A leucine on a short loop between strands, flanked by a histidine and a lysine, stood out at the binding site on the rRNA-processing protein UTP23 homolog from Phthiraptera. In the starting design, a 91-residue minibinder with two helices joined by a loop, aromatic side chains gathered around it. All structures and binding outcomes described here were computed, not measured.

Target sequence: MKINRYRKVNRILKFYSNHFGFRKPYQILLDGTVCVAALKNKINIQEQLTKYLGGDVKLLTTQCIIKEVENLGSKTTGALIVLKNFGHHQCGHDDSPVSAPECITHMIQNSNNSRYIIATQDRKLQQEIRKISGVPLFYFHLKMPTLEAPSTVTQNAVRNKAYNDCRLEKIDKNVFKNNNNNSNQENVEGKPQRKKRKIKGPNPLSCKKKKKKQNGNDKK

Starting binder sequence: QSRREIERADREFDRKSEKMEKQFEKWYEEFEERLEEYEKENEDDGDDDEDNEEYQQLEKEYEQKEKQYDEYLEKLFSFLRKMDRLKKRAQ

Backbone model:
Amino acid sequence: MKINRYRKVNRILKFYSNHFGFRKPYQILLDGTVCVAALKNKINIQEQLTKYLGGDVKLLTTQCIIKEVENLGSKTTGALIVLKNFGHHQCGHDDSPVSAPECITHMIQNSNNSRYIIATQDRKLQQEIRKISGVPLFYFHLKMPTLEAPSTVTQNAVRNKAYNDCRLEKIDKNVFKNNNNNSNQENVEGKPQRKKRKIKGPNPLSCKKKKKKQNGNDKK
Amino acid sequence: QSRREIERADREFDRKSEKMEKQFEKWYEEFEERLEEYEKENEDDGDDDEDNEEYQQLEKEYEQKEKQYDEYLEKLFSFLRKMDRLKKRAQ
């Protein structure tokens, strides 16, 4: 049995689905480091990722990643065989291959529009990925799969978008109410204006379900 | 000369790599037994794992070992890339 990591995974995937449009099948872009780690620990990558993420996955690589692993020689032959069986996405570096971290960063650019989940054991690459909003990061803790919680950069991007969306709704209401001022019906509406709070929590996507409050009728 | 230095470095790497892999495997086998024992003792309390001191200790130990393994993998790929560069220059 595992430490309770599957419950966290569903929460993390829901976060990325809601805010960045991630959907099944999940596109997992793997480098050589994660494949070597999986093989050394006798992990079937397809089976583990499908089970762990609770749905279909597409295991993907690029020519740059394959070339890097191929150039590393016989010690990585197992990872090369595994990578060659993955789906192949075009990276645009065919004439002048670059390192796997460089290629992966270029594939993501600034916004990860292709919605890759990056699977890597490379700590330097992980640090760079954390600086980009909306990029889920996956790695193995020896034999245990881990989907990392959203980075501070990713959480802040979501908070800023939520803040800006609330501002735009407020501007639209003000324009609508100004048009109604000429009708003299303004302001009799007793709707409580929901004051949208600035995002001050660690996670603006946690719609806190307030615990049921006691109805405040007086005891007799 | 250059070929001999590459072969020596390769043998030293293999020796270190084999030792590291054996240490990680042994540690994991012992950790897995501890994890199974924890899970049996806490089957009904899984929702509160993050507040459990034993769970926190197990997670901390695993995270520390994961860092060591990641450092090993970084050294592995750094070494392999270095050997690739040296082999290309010797051609």

Besides covering this leucine, target L142, the binder lay across a helical patch formed by target T33, V36 and L72, and paired acidic side chains with target K40, K75 and R123. Each design was made from, and compared with, the best one so far, called the reference. Residues belong to the binder unless marked as the target's.

The first design carried F77M in helix 2, where the phenylalanine had rested against target T33, V36 and L72. The swap was predicted to be very harmful. No reliable pose emerged, so the methionine's contacts could not be read. The patch probably suited a broad, rigid ring better than a flexible chain, even a hydrophobic one.

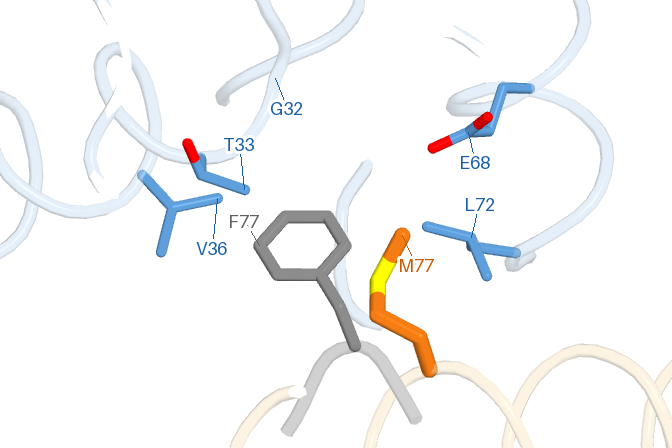
F77M beside target T33, V36 and L72, with the old side chain in gray, the new one in orange and target residues in blue. Each close-up shows one of several predicted models, with close polar atoms joined by dashes; the discussion ignores those that don't recur across predictions.

Y69L and F77I were then made together in helix 2. Y69 had touched target L142, while F77 occupied the helical patch. The design was far inferior by the score and could not be placed with confidence. Branched aliphatic side chains may have failed to replace the flat aromatic surfaces, although the effects of the two swaps could not be separated.

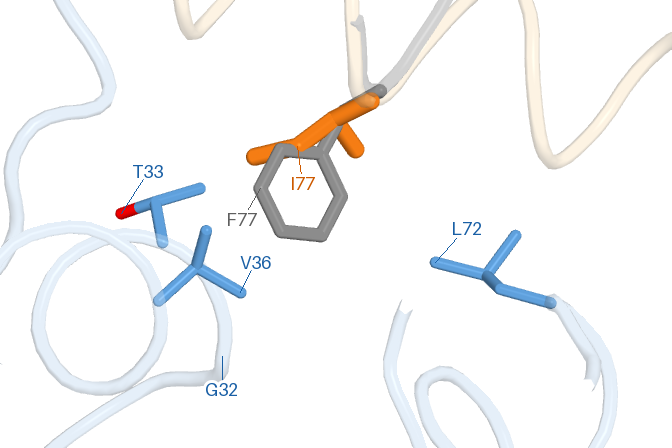
F77I, laid onto the earlier design's pose, with target G32, T33, V36 and L72.

R81W replaced a helix 2 arginine that formed a salt bridge with target E68 and leaned on target L72. This was predicted to be strongly harmful, and the binding mode became uncertain. The swap removed a charge, but the trouble may equally have been a bulky, rigid indole where a slender side chain had fitted.

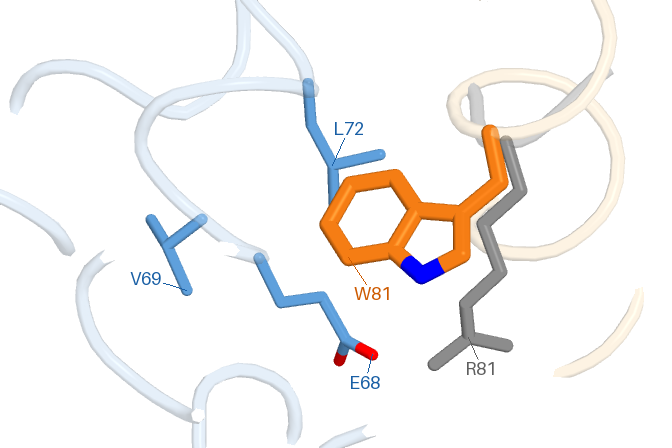
R81W, superposed on the earlier pose, with target E68, V69 and L72.

In the connecting loop, D49P replaced an aspartate that only grazed target N4. The design was superior by the score and became the reference. P49 made no persistent contact, but elsewhere E66 gained a salt bridge with target R5, D70 gained a hydrogen bond to target H141, and R81 switched from target E68 to target D122. L35 lost contact with target I3. Proline restricts the backbone, so it may have acted indirectly by shaping the loop.

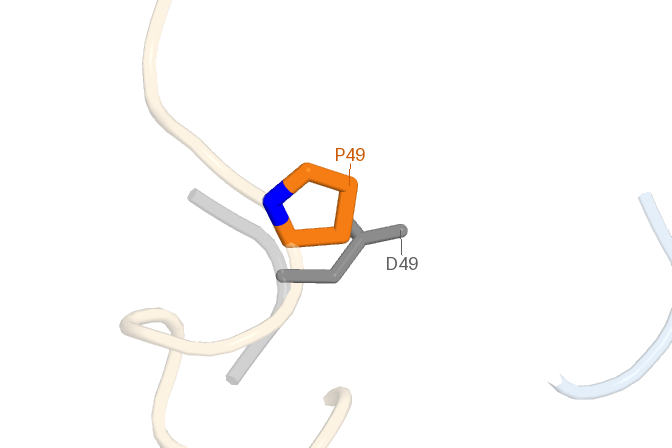
D49P, with the old binder laid onto the new pose and no target residue near enough to be drawn.

The next design combined E25I in helix 1 with Y69E. E25 had paired with target K143, and Y69 had hydrogen-bonded to target N41 while touching target L142. The combination was predicted to be very harmful and gave no dependable pose. Losing a salt bridge and putting a carboxylate beside a leucine were both plausible causes.

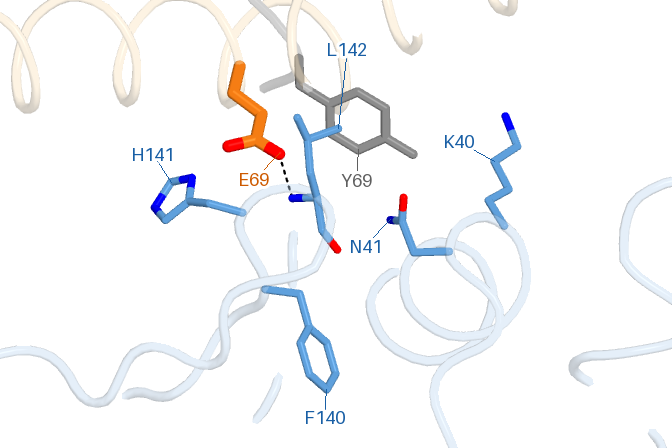
Y69E near target K40, N41 and L142.

E66D shortened a helix 2 glutamate that bridged to target R5 and lay against target H141. The design was far inferior by the score, with no trustworthy placement. Because the charge was unchanged, reach was the likelier issue: in this reference's pose, an acid shorter by one methylene may have been unable to meet target R5.

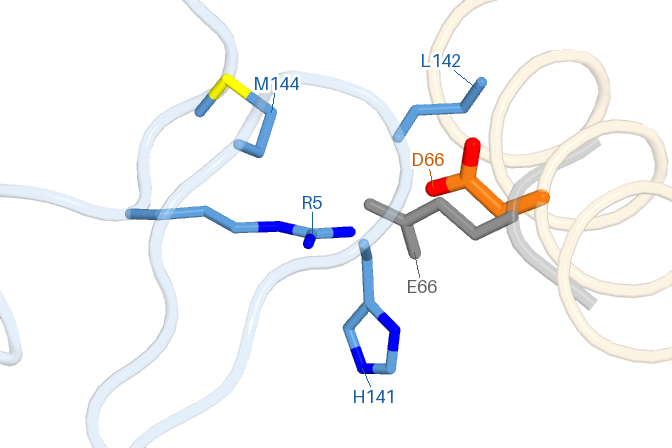
E66D, laid onto the earlier pose, with target R5, H141, L142 and M144.

D14N was paired with Y69K. D14, in helix 1, had formed a salt bridge with target K75, and Y69 had contacted target N41 and L142. These swaps were predicted to be severely harmful, and the complex could not be modelled confidently. Both made the binder more positive against a lysine-rich surface, which may have compounded the loss of the tyrosine ring.

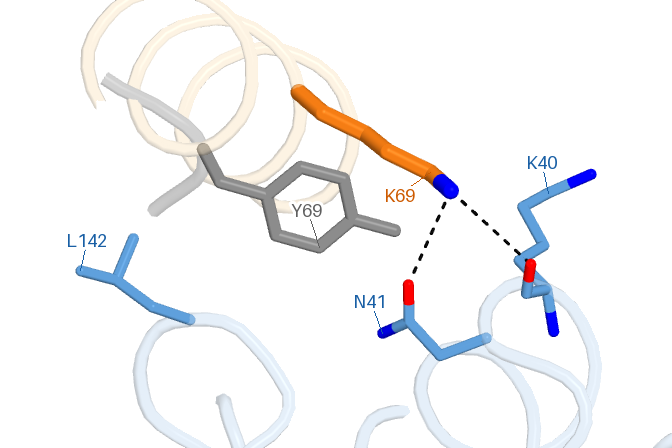
Y69K with target K40, N41 and L142.

Y55F removed the hydroxyl through which this helix 2 tyrosine hydrogen-bonded to the backbone of target N4. By the score, the design was far inferior. Its pose was too uncertain to supply contacts, but since the ring was retained, the result suggested that this particular reference depended on the hydrogen bond.

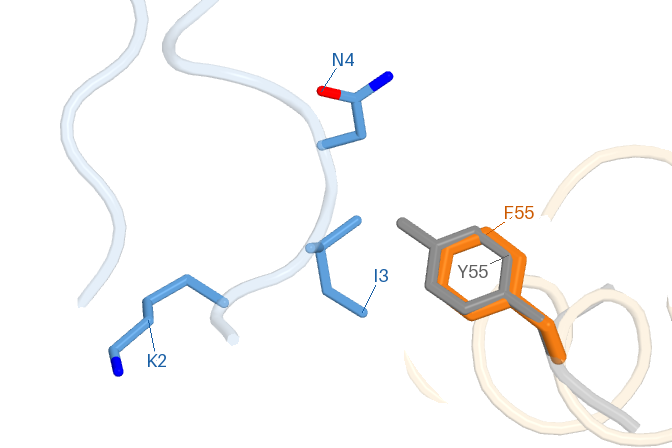
Y55F, superposed on the earlier pose, with target K2, I3 and N4.

D70Q and D84A together replaced two aspartates in helix 2. D70 had hydrogen-bonded to target H141, whereas D84 merely brushed target N71. The pair was predicted to be helpful and joined D49P in the reference. Q70 hydrogen-bonded to both the backbone and side chain of target Q121 and lay against target R123, while A84 made only glancing contact with target N71 and L72. F24 left target L142, and the salt bridges from E66 to target R5 and from R81 to target D122 disappeared. Glutamine's length and its ability to donate hydrogen bonds offered a plausible explanation, though D84A could also have contributed.

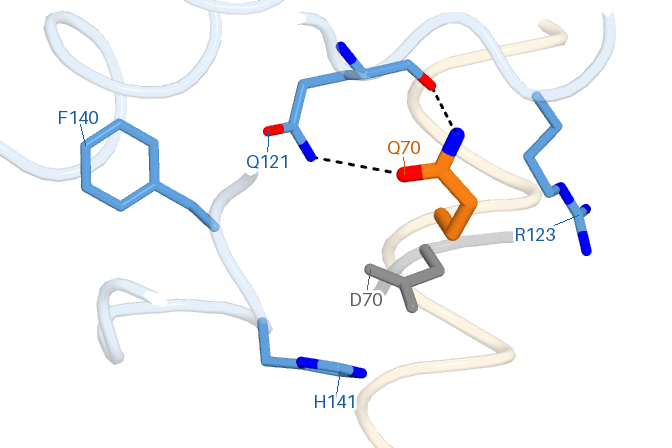
D70Q among target Q121, R123, F140 and H141.

On this new reference, Y55F was made again, together with D44G in the loop. Neither original residue held a lasting contact with the target. The swaps were predicted to be harmless but brought no gain, and were not kept. G44 and F55 likewise stayed unengaged. With the hydrogen bond to target N4 already absent, the tyrosine's hydroxyl had probably become dispensable.

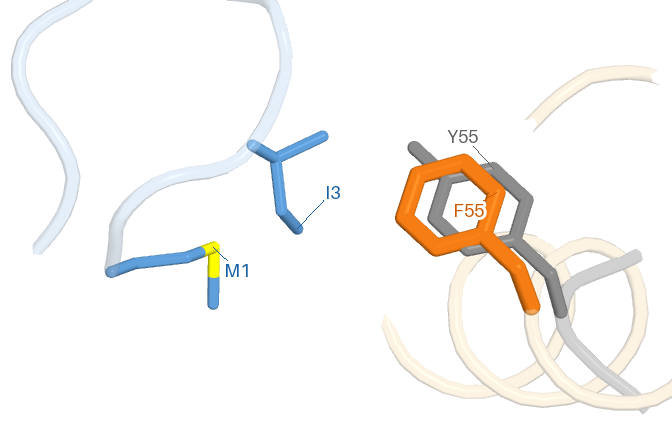
Y55F with target M1 and I3.

Another design joined Y55V to Y69K. Y55 had no regular partner, but Y69 still hydrogen-bonded to target N41 and touched target L142. The design was inferior by the score. In a shifted pose, V55 remained unengaged, and K69 hydrogen-bonded to target N41 and the backbone of target K40 but no longer covered the leucine. R81 regained target D122, while D14, Y28 and L35 lost target K75, K143 and M1, respectively. Lysine seemed to reproduce tyrosine's polar role without its packing, although a cost from Y55V could not be excluded.

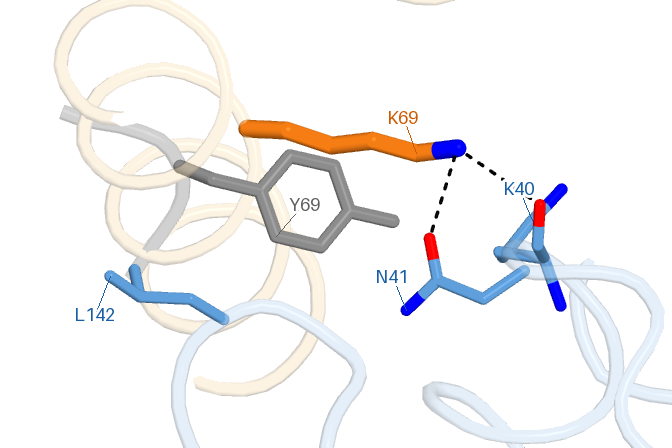
Y69K alongside target K40, N41 and L142.

E39L in helix 1 was combined with E50P in the loop. E39 had lightly touched target M1 and K2, and E50 had skimmed target K8. The design was about level by the score, so the reference stood. Neither new residue engaged the target consistently. The G46 backbone gained a hydrogen bond to target R7, and D47 packed and paired with the same arginine, while L35 lost target M1. These peripheral changes may have offset one another.

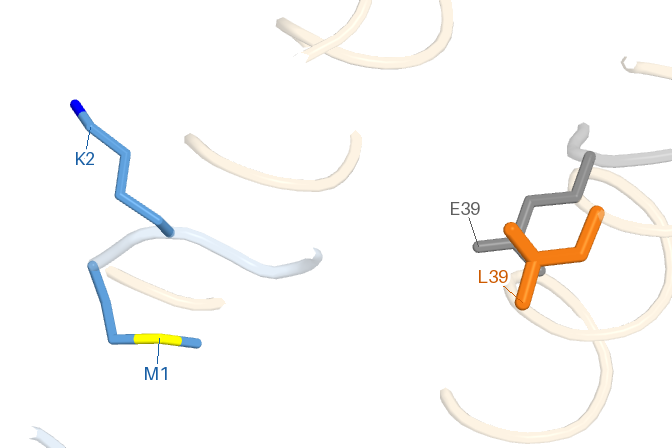
E39L next to target M1 and K2.

Y62V and K65I altered neighboring turns of helix 2. Y62 had hydrogen-bonded to the backbone of target H141 and lain against target H141, L142 and M144, and K65 had also touched target L142. The pair was predicted to be harmful. V62 scarcely reached target R5, and I65 only grazed target L142, although Y28 picked up target L142 and M144. The shorter, beta-branched side chains probably covered this surface less well, and such residues are also less favorable in helices.

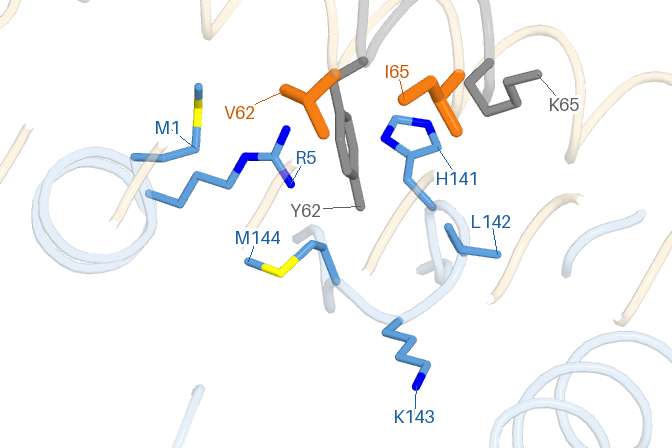
Y62V and K65I with target R5, H141, L142 and M144.

L35F enlarged a helix 1 leucine that sat against target M1. The swap was predicted to be harmless, with no advantage, and was not carried forward. F35 touched the same methionine, suggesting that this contact at the end of the target chain accepted either hydrophobic shape.

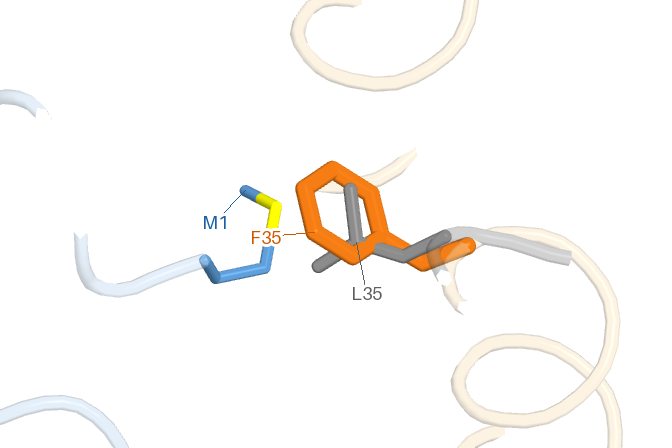
L35F beside target M1.

K65P and L76F were made together in helix 2, where K65 had lain against target L142 and L76 against target K40. The design was superior by the score, and both swaps entered the reference. The pose shifted, with F76 contacting target V36 as well as target K40, and P65 holding no lasting contact. Y28 and F31 moved onto target L142, and F31 also reached target M144. Y62 gave up target L142 and its hydrogen bond to the target H141 backbone, and L35 left target M1. The larger ring may have extended the hydrophobic patch, while proline, which usually distorts helices, may have helped bring helix 1 into play. Neither swap was tested alone.

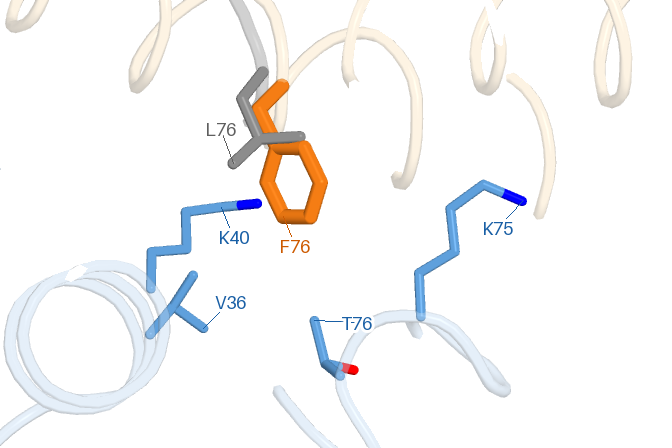
L76F with target V36, K40, K75 and T76.

E66D was then repeated. In this reference, E66 touched target H141 and L142 and hydrogen-bonded to the backbone of the latter. The swap was predicted to be harmless, and the reference was unchanged. D66 retained both the backbone bond and the packing at target L142, and hydrogen-bonded to target H141. Unlike before, there was no salt bridge with target R5 to maintain, which may explain why the shorter acid sufficed.

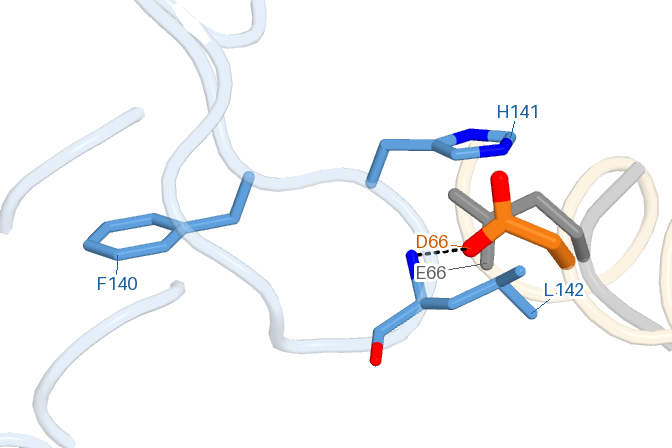
E66D near target F140, H141 and L142.

L73F replaced a helix 2 leucine lying against target K40 and Q121. The design was inferior by the score. F73 kept those neighbors and added target V36 and A37, but the binder moved. Although Y28 gained target M144, E32 lost its salt bridge with target K143, L35 lost target M144, and E59 lost target L142. The ring apparently won local contact at the expense of the fit farther along the interface.

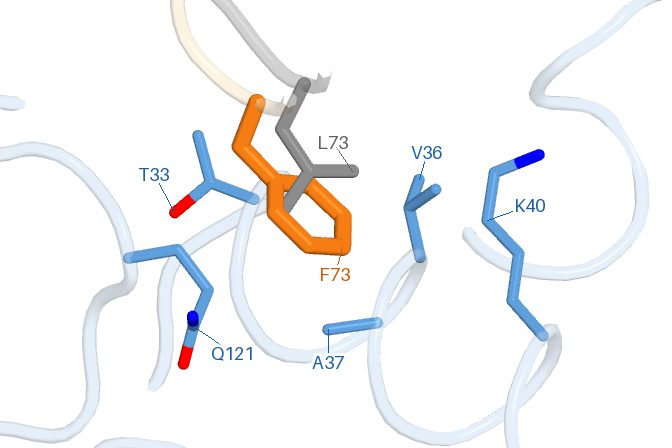
L73F among target V36, A37, K40 and Q121.

Y69A was combined with Q70D, which restored the original aspartate. Y69 had hydrogen-bonded to target N41, and Q70 had hydrogen-bonded to target Q121 while resting on target R123. The swaps were predicted to be harmful. A69 had no stable partner, and D70 retained only the contact with target R123. E59 also lost its packing on target L142, and E66 its bond to that residue's backbone. The missing hydrogen bonds probably mattered, but the cost could not be assigned to either swap.

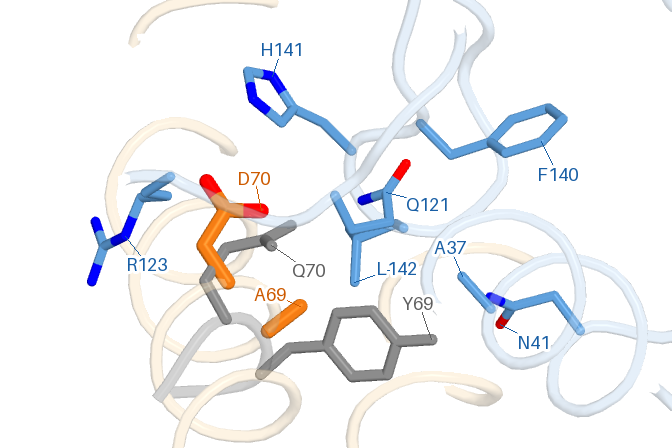
Q70D and Y69A with target N41, Q121, R123 and L142.

The best design overall carried D49P, K65P, D70Q, L76F and D84A. It was far superior to the starting design by the score, and its interface was predicted with confidence.

Final binder sequence: QSRREIERADREFDRKSEKMEKQFEKWYEEFEERLEEYEKENEDDGDDPEDNEEYQQLEKEYEQPEKQYQEYLEKFFSFLRKMARLKKRAQ

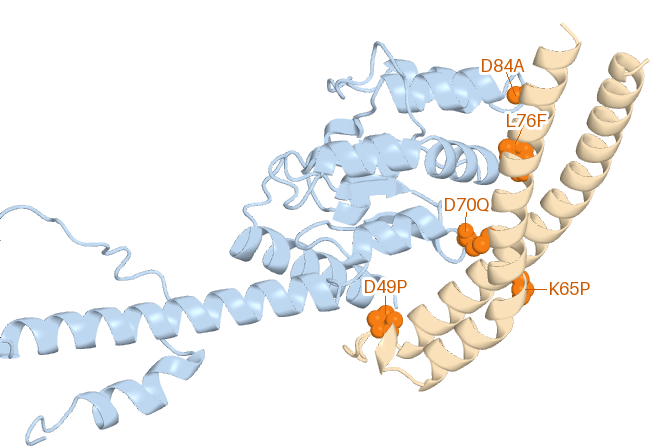
The whole final complex, with the target in pale blue, the binder in pale orange and side chains that differ from the start as orange spheres.

Overall, the predictions favored a binder that covered two hydrophobic areas. On the helical patch around target T33, V36, K40 and L72, they favored phenylalanine at position 77, leucine over phenylalanine at 73, and phenylalanine at 76 in company with P65, with L80 completing the surface. Around target L142 and M144, the best model placed the large hydrophobic side chains of Y28, F31 and L35. Between these areas, the preferred designs supplied hydrogen bonds from tyrosine at 69 to target N41, from glutamine at 70 to target Q121, and from either acid at 66 to the target L142 backbone, although positions 69 and 70 were only ever changed alongside others. Acidic residues met the basic rim: D10 and D14 at target K75, E21 at target K40, E32 at target K143, D48 at target R11, E50 at target K8 and E74 at target R123. Proline was favored over aspartate at loop position 49.

The predictions disfavored aliphatic replacements for F77, added aromatic bulk at 73 or 81, the pairing of Y62V with K65I, and every design lacking Y69. The swaps tried at 35, 39, 44 and 50 were tolerated. At 55 and 66, conservative swaps were very harmful in one reference and harmless in another, so the predictions favored judging a side chain by its contacts in the current pose.